The target was the 50S ribosomal protein L29 from Kanagawavirus, or possibly one domain of it: MQYLTEKQLRNLSVESLDEIRREVGTSIGSAKHSFEQNGAKADYVHQRLLEKYLTKVKAVLTAKRNVLNQ

The starting binder was a nanobody (VHH): EVQLVESGGGLVQPGGSLRLSCAASGFTLNTYFSSWVRQAPGKGLEWVAVIMPGADVTDYVDSVKGRFTISRDNAKKSLYLQMNSLRAEDTAVYYCARSEYYGKLYDFDPAVRGQGTLVTVSS

Predicted complex (target, then binder):
């Protein structure tokens, strides 16, 4: 999956952002499961990176939904 | 040819600052996870910092949080590590590395690894 800057995310539709949110959530679950199975520090760091990215995606999505509701 | 070349190391007193640079060639820097790793004398490799491909999302080993900053300039094809408040335990050879995917943040491909740049923090 290609990760996007905040500016690039802001240019996407609500539907596209929601799909990215779900895909990132799946990737987080996979990294967490791999860490639970193998204890690899790299998977833990990857999970933290993805969680930070997800926070950005959610913030953009919330902002776009608020504008559309107004 | 894929290359990573580190520079900017040197001798510095505790509390001092250094900025490391990593010049990338032969590939698109922004399509990989980019990392700094270090190797203290007689020790194994330690992951230090990572920046996400495409996004400016970063993470650090706890011992350097608040002191080190990783950044990327895609136009200059360069990765940087700003190191502030340096301590004796930061003494190491620093390497920049690319990672193809999330499971390889500090198990980087040795064929792409550069020579490193030595940072010595000593009174």
């Amino acid at each position: 999956m290609q990760y996007l800057t905040e500016k690039q995310l802001r240019n996407l539709s609500v539907e596209s952002l929601d799909e990215i949110r779900r895909e990132v959530g799946t990737s987080i679950g996979s990294a967490k499961h791999s860490f639970e199975q193998n204890g690899a520090k790299a998977d833990y760091v990857h999970q933290r990176l993805l969680e930070k990215y997800l926070t950005k995606v959610k913030a953009v999505l919330t902002a776009k939904r608020n504008v559309l509701n107004q | 040819e894929v290359q990573l070349v580190e520079s900017g190391g040197g001798l510095v007193q505790p509390g001092g600052s250094l900025r490391l640079s990593c010049a990338a060639s032969g590939f698109t820097l922004n399509t990989y996870f980019s990392s700094w790793v270090r190797q203290a004398p007689g020790k194994g490799l330690e992951w230090v910092a990572v920046i996400m491909p495409g996004a400016d999302v970063t993470d650090y080993v706890d011992s350097v949080k608040g002191r080190f900053t990783i950044s990327r300039d895609n136009a200059k094809k360069s990765l940087y590590l700003q190191m502030n408040s340096l301590r004796a335990e930061d003494t190491a050879v620093y390497y920049c590395a690319r990672s193809e995917y999330y499971g390889k943040l500090y198990d980087f491909d040795p064929a792409v690894r550069g020579q490193g740049t030595l940072v010595t923090v000593s009174s």

The site comprised a helical stretch of the target, from K41 to K56, and its loop residues Y3, L4 and T5. The nanobody's CDR1 and CDR2 loops gathered around target Y3, L49 and Y53, binder D59 formed salt bridges with target R48 and K52, and CDR3 reached target K41, V45 and H46. Numbering is sequential along each chain rather than following an antibody scheme. All structures were modelled, and every statement about binding is a prediction drawn from them, not a measurement.

## Proline at position 54

With G54P, in CDR2, predicted affinity fell sharply from that of the starting design. The glycine had only brushed target Y3, L4 and T5, and the mutant could not be placed reliably. Proline may have forbidden a backbone shape that glycine allows.

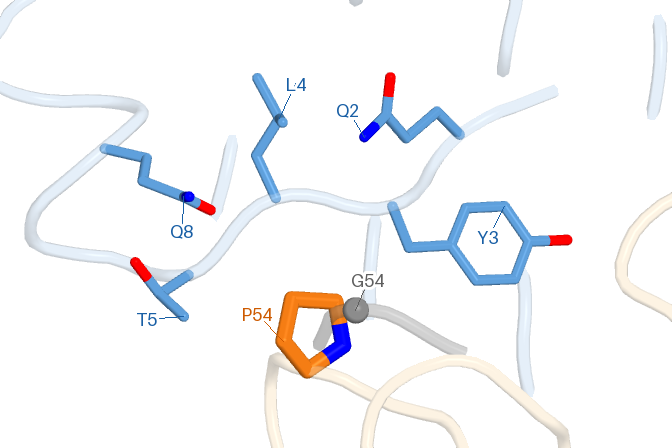
G54P beside target Y3, L4 and T5, with the old residue in gray, the new in orange and the target's in blue. The close-ups each come from a single predicted structure, whose polar contacts are dashed; some don't hold up in repeat predictions, and the text doesn't count them.

## Histidine at position 33

The CDR1 change F33H weakened predicted binding. Phenylalanine had rested against target Y3, H46 and L49. No dependable pose emerged for the mutant, but a smaller, more polar ring would plausibly cover this largely nonpolar patch less well.

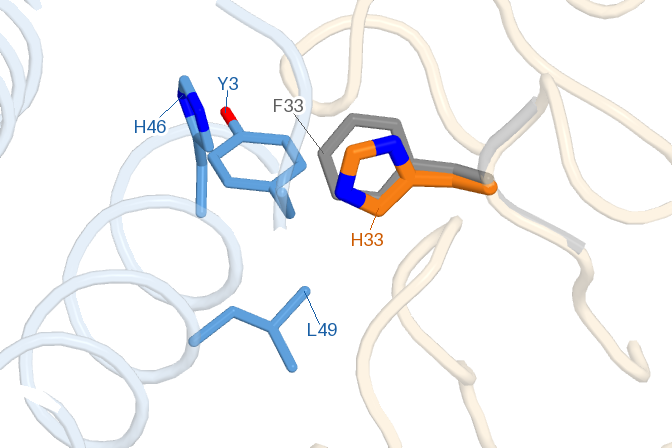
F33H with target Y3, H46 and L49.

## Tryptophan at position 57

V57W, in CDR2, was predicted to destabilize the complex severely. Valine had nestled among target L49, K52, Y53 and K56, where an indole was probably too bulky, although the mutant's placement was uncertain.

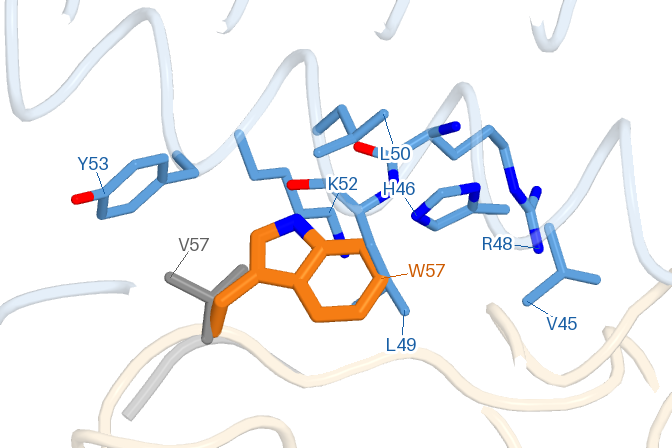
V57W laid onto the earlier design's pose, near target L49, K52 and Y53.

## Leucine at position 50

The V50L mutant underperformed the starting design in silico. This CDR2 valine had pressed against target L49. Leucine is also hydrophobic but longer and may have crowded that contact, though the model was too unsure to show it.

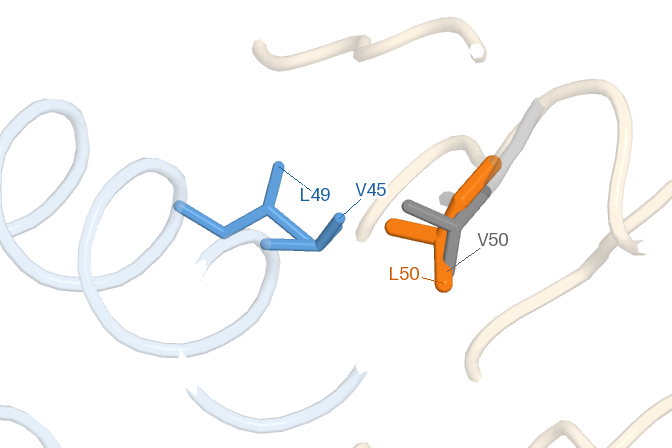
V50L near target V45 and L49.

## Tyrosine at position 33

Predicted affinity rose with F33Y, and this mutant became the best design so far. The ring still lay against target H46 and L49, and the residue now formed hydrogen bonds with target Y3 and H46. The hydroxyl seemingly added polar contacts without sacrificing aromatic packing.

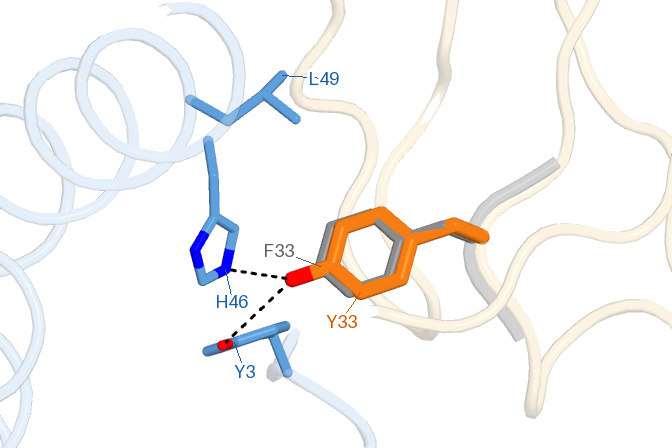
F33Y among target Y3, H46 and L49.

## Phenylalanine at position 57

Adding V57F to the F33Y design made predicted binding far weaker. Valine's contacts with target L49, K52 and Y53 gave way to an unresolved pose. As with tryptophan, the space appeared too tight for an aromatic ring.

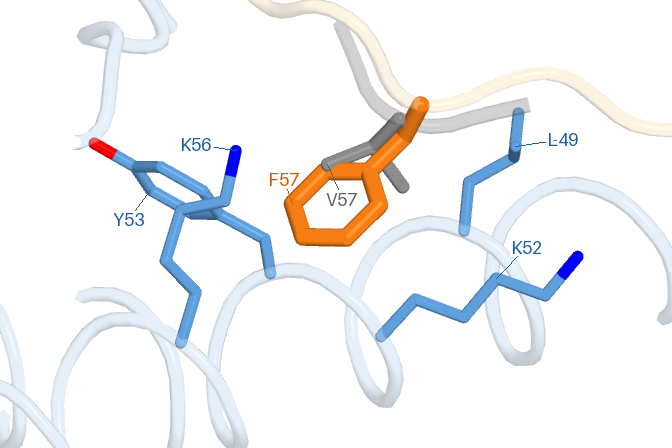
V57F facing target L49, K52, Y53 and K56.

## Position 54 revisited

G54P, this time alongside F33Y, again lowered predicted affinity greatly. Glycine had merely grazed target Q2 through T5, and the mutant had no trustworthy placement. The repeat suggested a constraint within CDR2 itself.

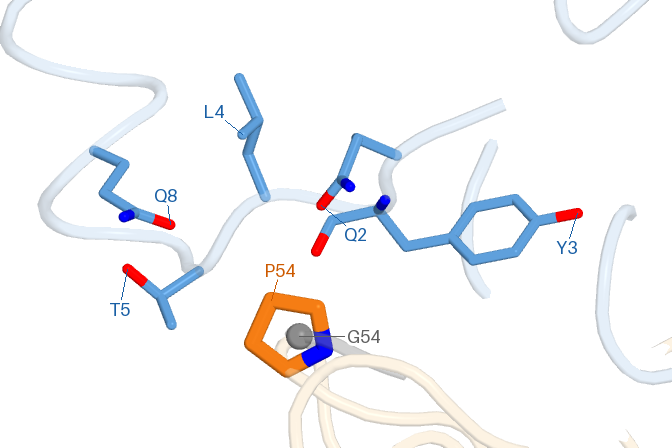
G54P next to target Q2, Y3, L4 and T5.

## Leucine at position 57

Predicted affinity was lower with V57L. Valine had fitted against target L49, K52 and Y53, whereas leucine's contacts could not be established. The penalty was milder than for the aromatic residues, consistent with a size limit.

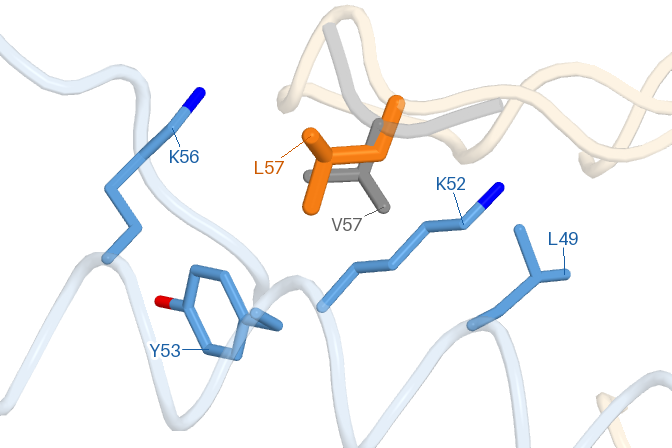
V57L with target L49, K52, Y53 and K56.

## Isoleucine at position 104

K104I, in CDR3, left predicted binding essentially unchanged and was not retained. Lysine had skimmed target A42, and isoleucine only skimmed target L49, so neither seemed to contribute much.

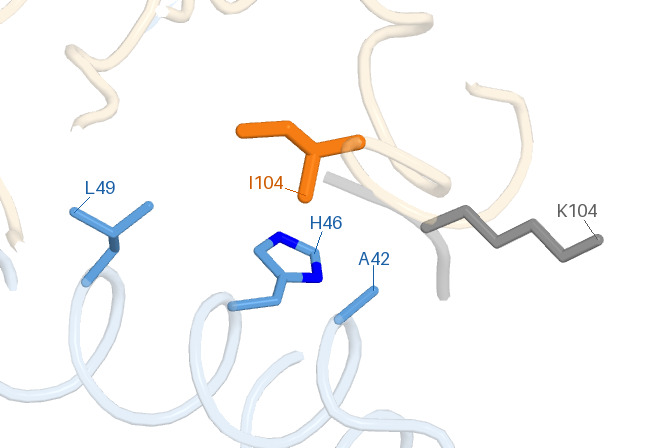
K104I near target A42, H46 and L49, with the old binder laid onto the new pose.

## Arginine at position 52

M52R caused a steep fall in predicted affinity. The CDR2 methionine had lain against target Y3, L49 and Y53. The mutant lacked a credible pose, perhaps because burying a charge among these residues is costly.

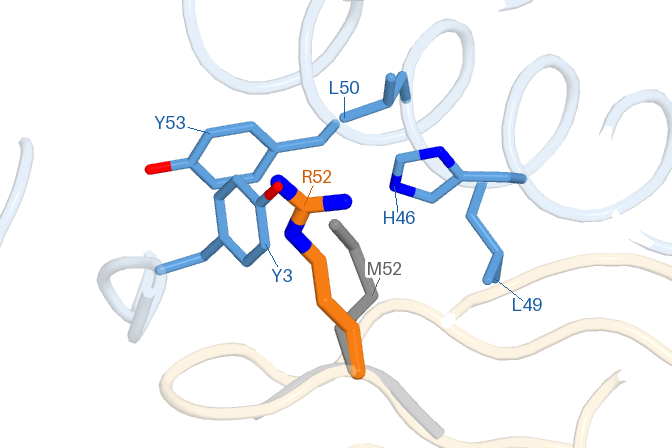
M52R superposed on the earlier design's pose, with target Y3, L49, L50 and Y53.

## Phenylalanine at position 52

The M52F mutant underperformed by a wide margin in silico. No clear arrangement replaced methionine's contacts with target Y3, L49 and Y53. Hydrophobicity alone was apparently insufficient, and a slim, flexible shape probably mattered too.

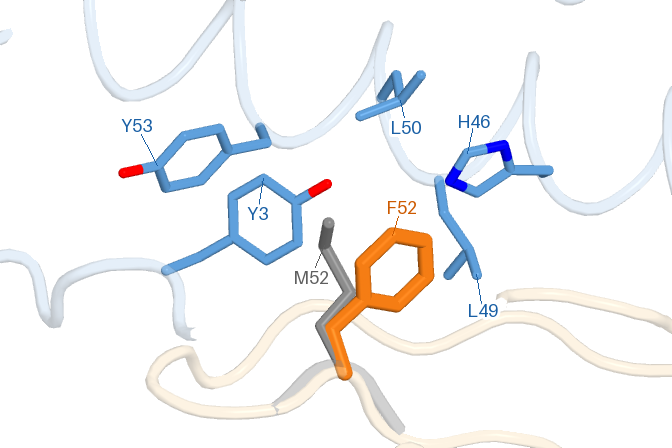
M52F laid onto the earlier design's pose, among target Y3, L49, L50 and Y53.

## Proline at position 33

Y33P was predicted to destabilize the complex strongly. Tyrosine had supplied hydrogen bonds to target Y3 and H46 and packing against H46 and L49. The mutant's pose was indeterminate, but proline has neither the aromatic ring nor the hydroxyl and may also have distorted CDR1.

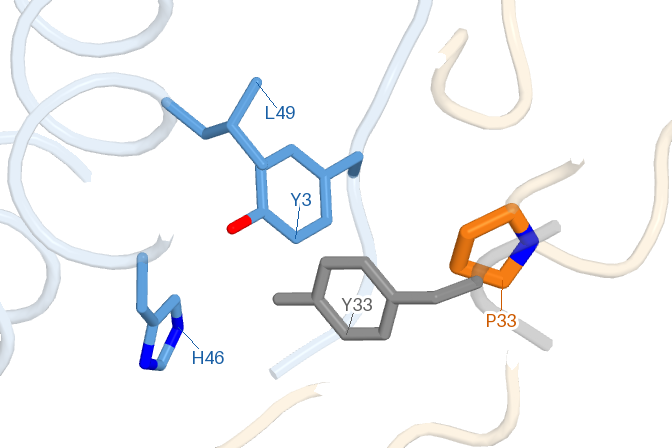
Y33P beside target Y3, H46 and L49.

## Valine at position 55

Predicted binding was weaker after the CDR2 change A55V. Alanine had sat against target Y3 and Y53, possibly leaving no room for a branched side chain. The mutant could not be positioned with confidence.

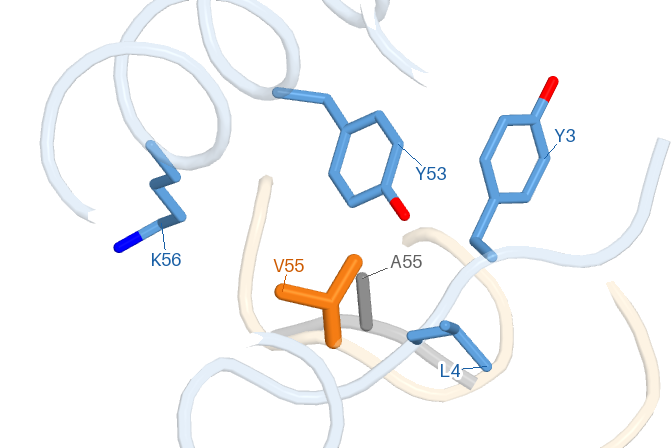
A55V with target Y3, L4, Y53 and K56.

## Phenylalanine at position 101

Y101F outperformed the F33Y design in silico and joined that change in the best design so far. The CDR3 tyrosine had made no consistent target contact, whereas phenylalanine settled against target A42, V45, H46 and L49. Removing the hydroxyl may have made the ring easier to bury. Nearby, binder L105 gained contact with target K41 and A42, while binder Y106 lost its contact with K41.

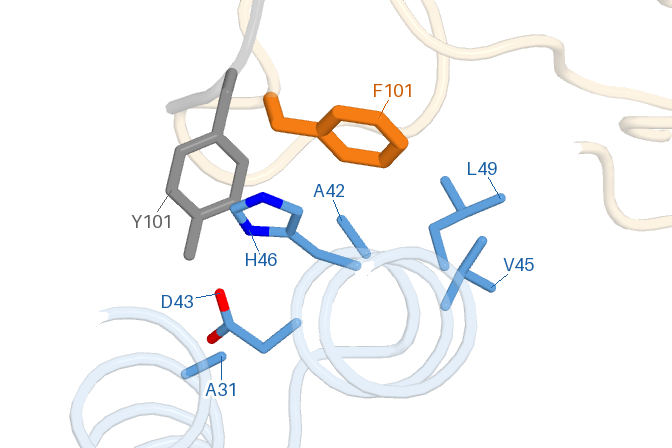
Y101F among target A42, V45, H46 and L49.

## Tyrosine at position 53

Predicted affinity was far lower with the binder change P53Y. Proline had leaned on target Y3, which the new tyrosine scarcely reached. Binder F101 lost target V45 and L49, and binder D59 also lost L49. New contacts did not compensate: a backbone hydrogen bond from binder A55 to target K56, and packing of binder Y102 and Y106 against target H46 and K41, respectively. Proline may have held CDR2 in a shape that supported the wider interface.

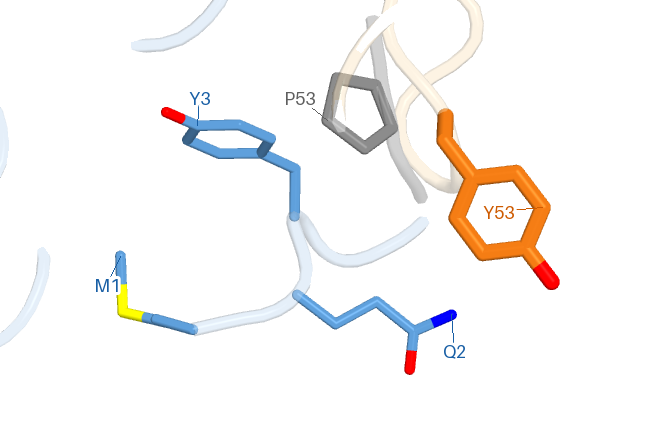
Binder P53Y near target M1, Q2 and Y3.

## Phenylalanine at position 106

Y106F was predicted to stabilize the complex and was carried forward with F33Y and Y101F. Where this CDR3 tyrosine had lacked a lasting contact, phenylalanine covered target K41, A42 and V45, whose aliphatic surfaces plausibly suited a less polar ring. Binder D59 gained packing with target R48, and binder Y102 with target D43 and H46. The improvement came although binder Y33 lost its hydrogen bonds and binder F101 left target V45.

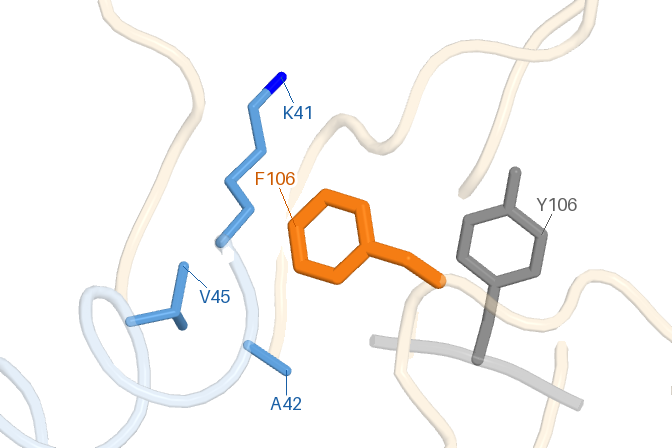
Y106F beside target K41, A42 and V45, with the old binder laid onto the new pose.

## Tryptophan at position 33

Y33W lowered predicted affinity relative to the best design so far. Tyrosine by then rested only on target L49, while tryptophan also reached target Y3 and H46. However, binder D59 lost its packing against target R48, so the larger ring may have shifted the fit elsewhere.

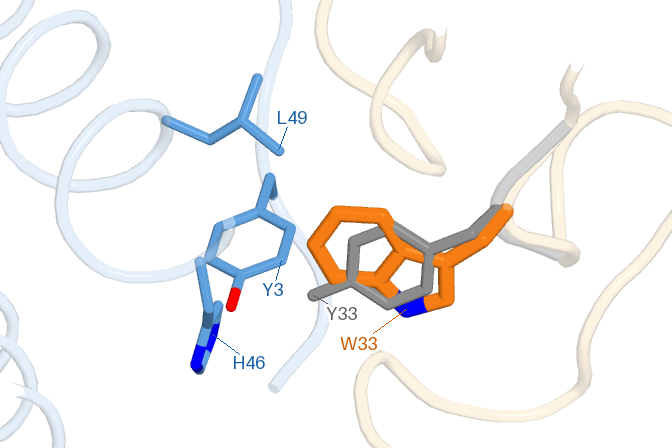
Y33W with target Y3, H46 and L49.

## Leucine at position 58

With T58L, in CDR2, predicted binding was much weaker. Both residues made the same backbone hydrogen bond to target K52, so the contacts did not explain the loss.

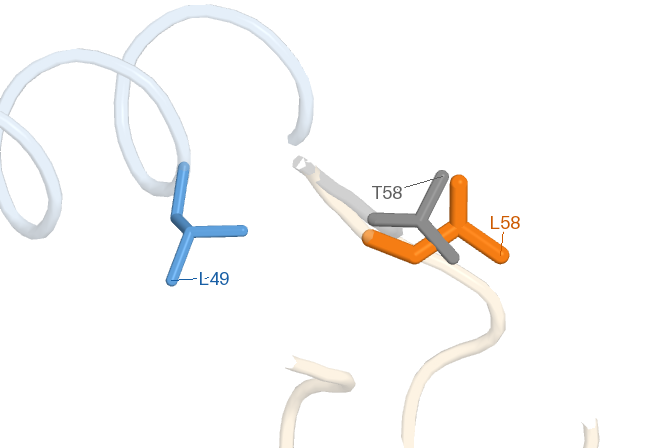
T58L shown with target L49.

## What the predictions favored

The best design overall carried F33Y, Y101F and Y106F, and its predicted affinity was far higher than that of the start: EVQLVESGGGLVQPGGSLRLSCAASGFTLNTYYSSWVRQAPGKGLEWVAVIMPGADVTDYVDSVKGRFTISRDNAKKSLYLQMNSLRAEDTAVYYCARSEFYGKLFDFDPAVRGQGTLVTVSS

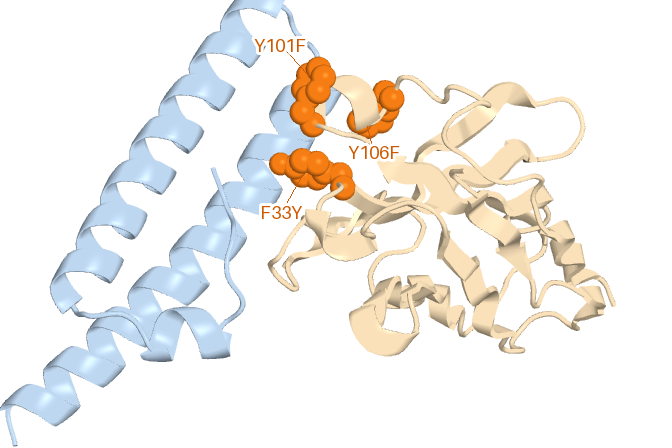
The final complex, with the target in pale blue, the binder in pale orange and the side chains changed by F33Y, Y101F and Y106F as orange spheres.

Its confidently modelled interface centred on target L49, contacted by binder Y33, V50, M52, V57 and D59. Binder M52, P53 and A55 met target Y3, the T58 backbone bonded to target K52, and D59 paired with target R48 and K52, although binder K65 placed a like charge near R48. Binder W47, Y102 and F106 covered the target's K41 to H46 region. Binder F101 was not among the final steady contacts, leaving its eventual role uncertain.

The predictions favored a compact CDR2, with valine at 50 and 57, methionine at 52, proline, glycine and alanine at 53 to 55, and threonine at 58. The acid at 59 complemented the target's basic residues but was never varied. Tyrosine was preferred at 33, though its hydrogen bonds did not persist, and phenylalanine was preferred over tyrosine at 101 and 106. The changes to avoid, by these predictions, were added bulk in CDR2, arginine at 52, proline at 33 or 54, and histidine or tryptophan at 33.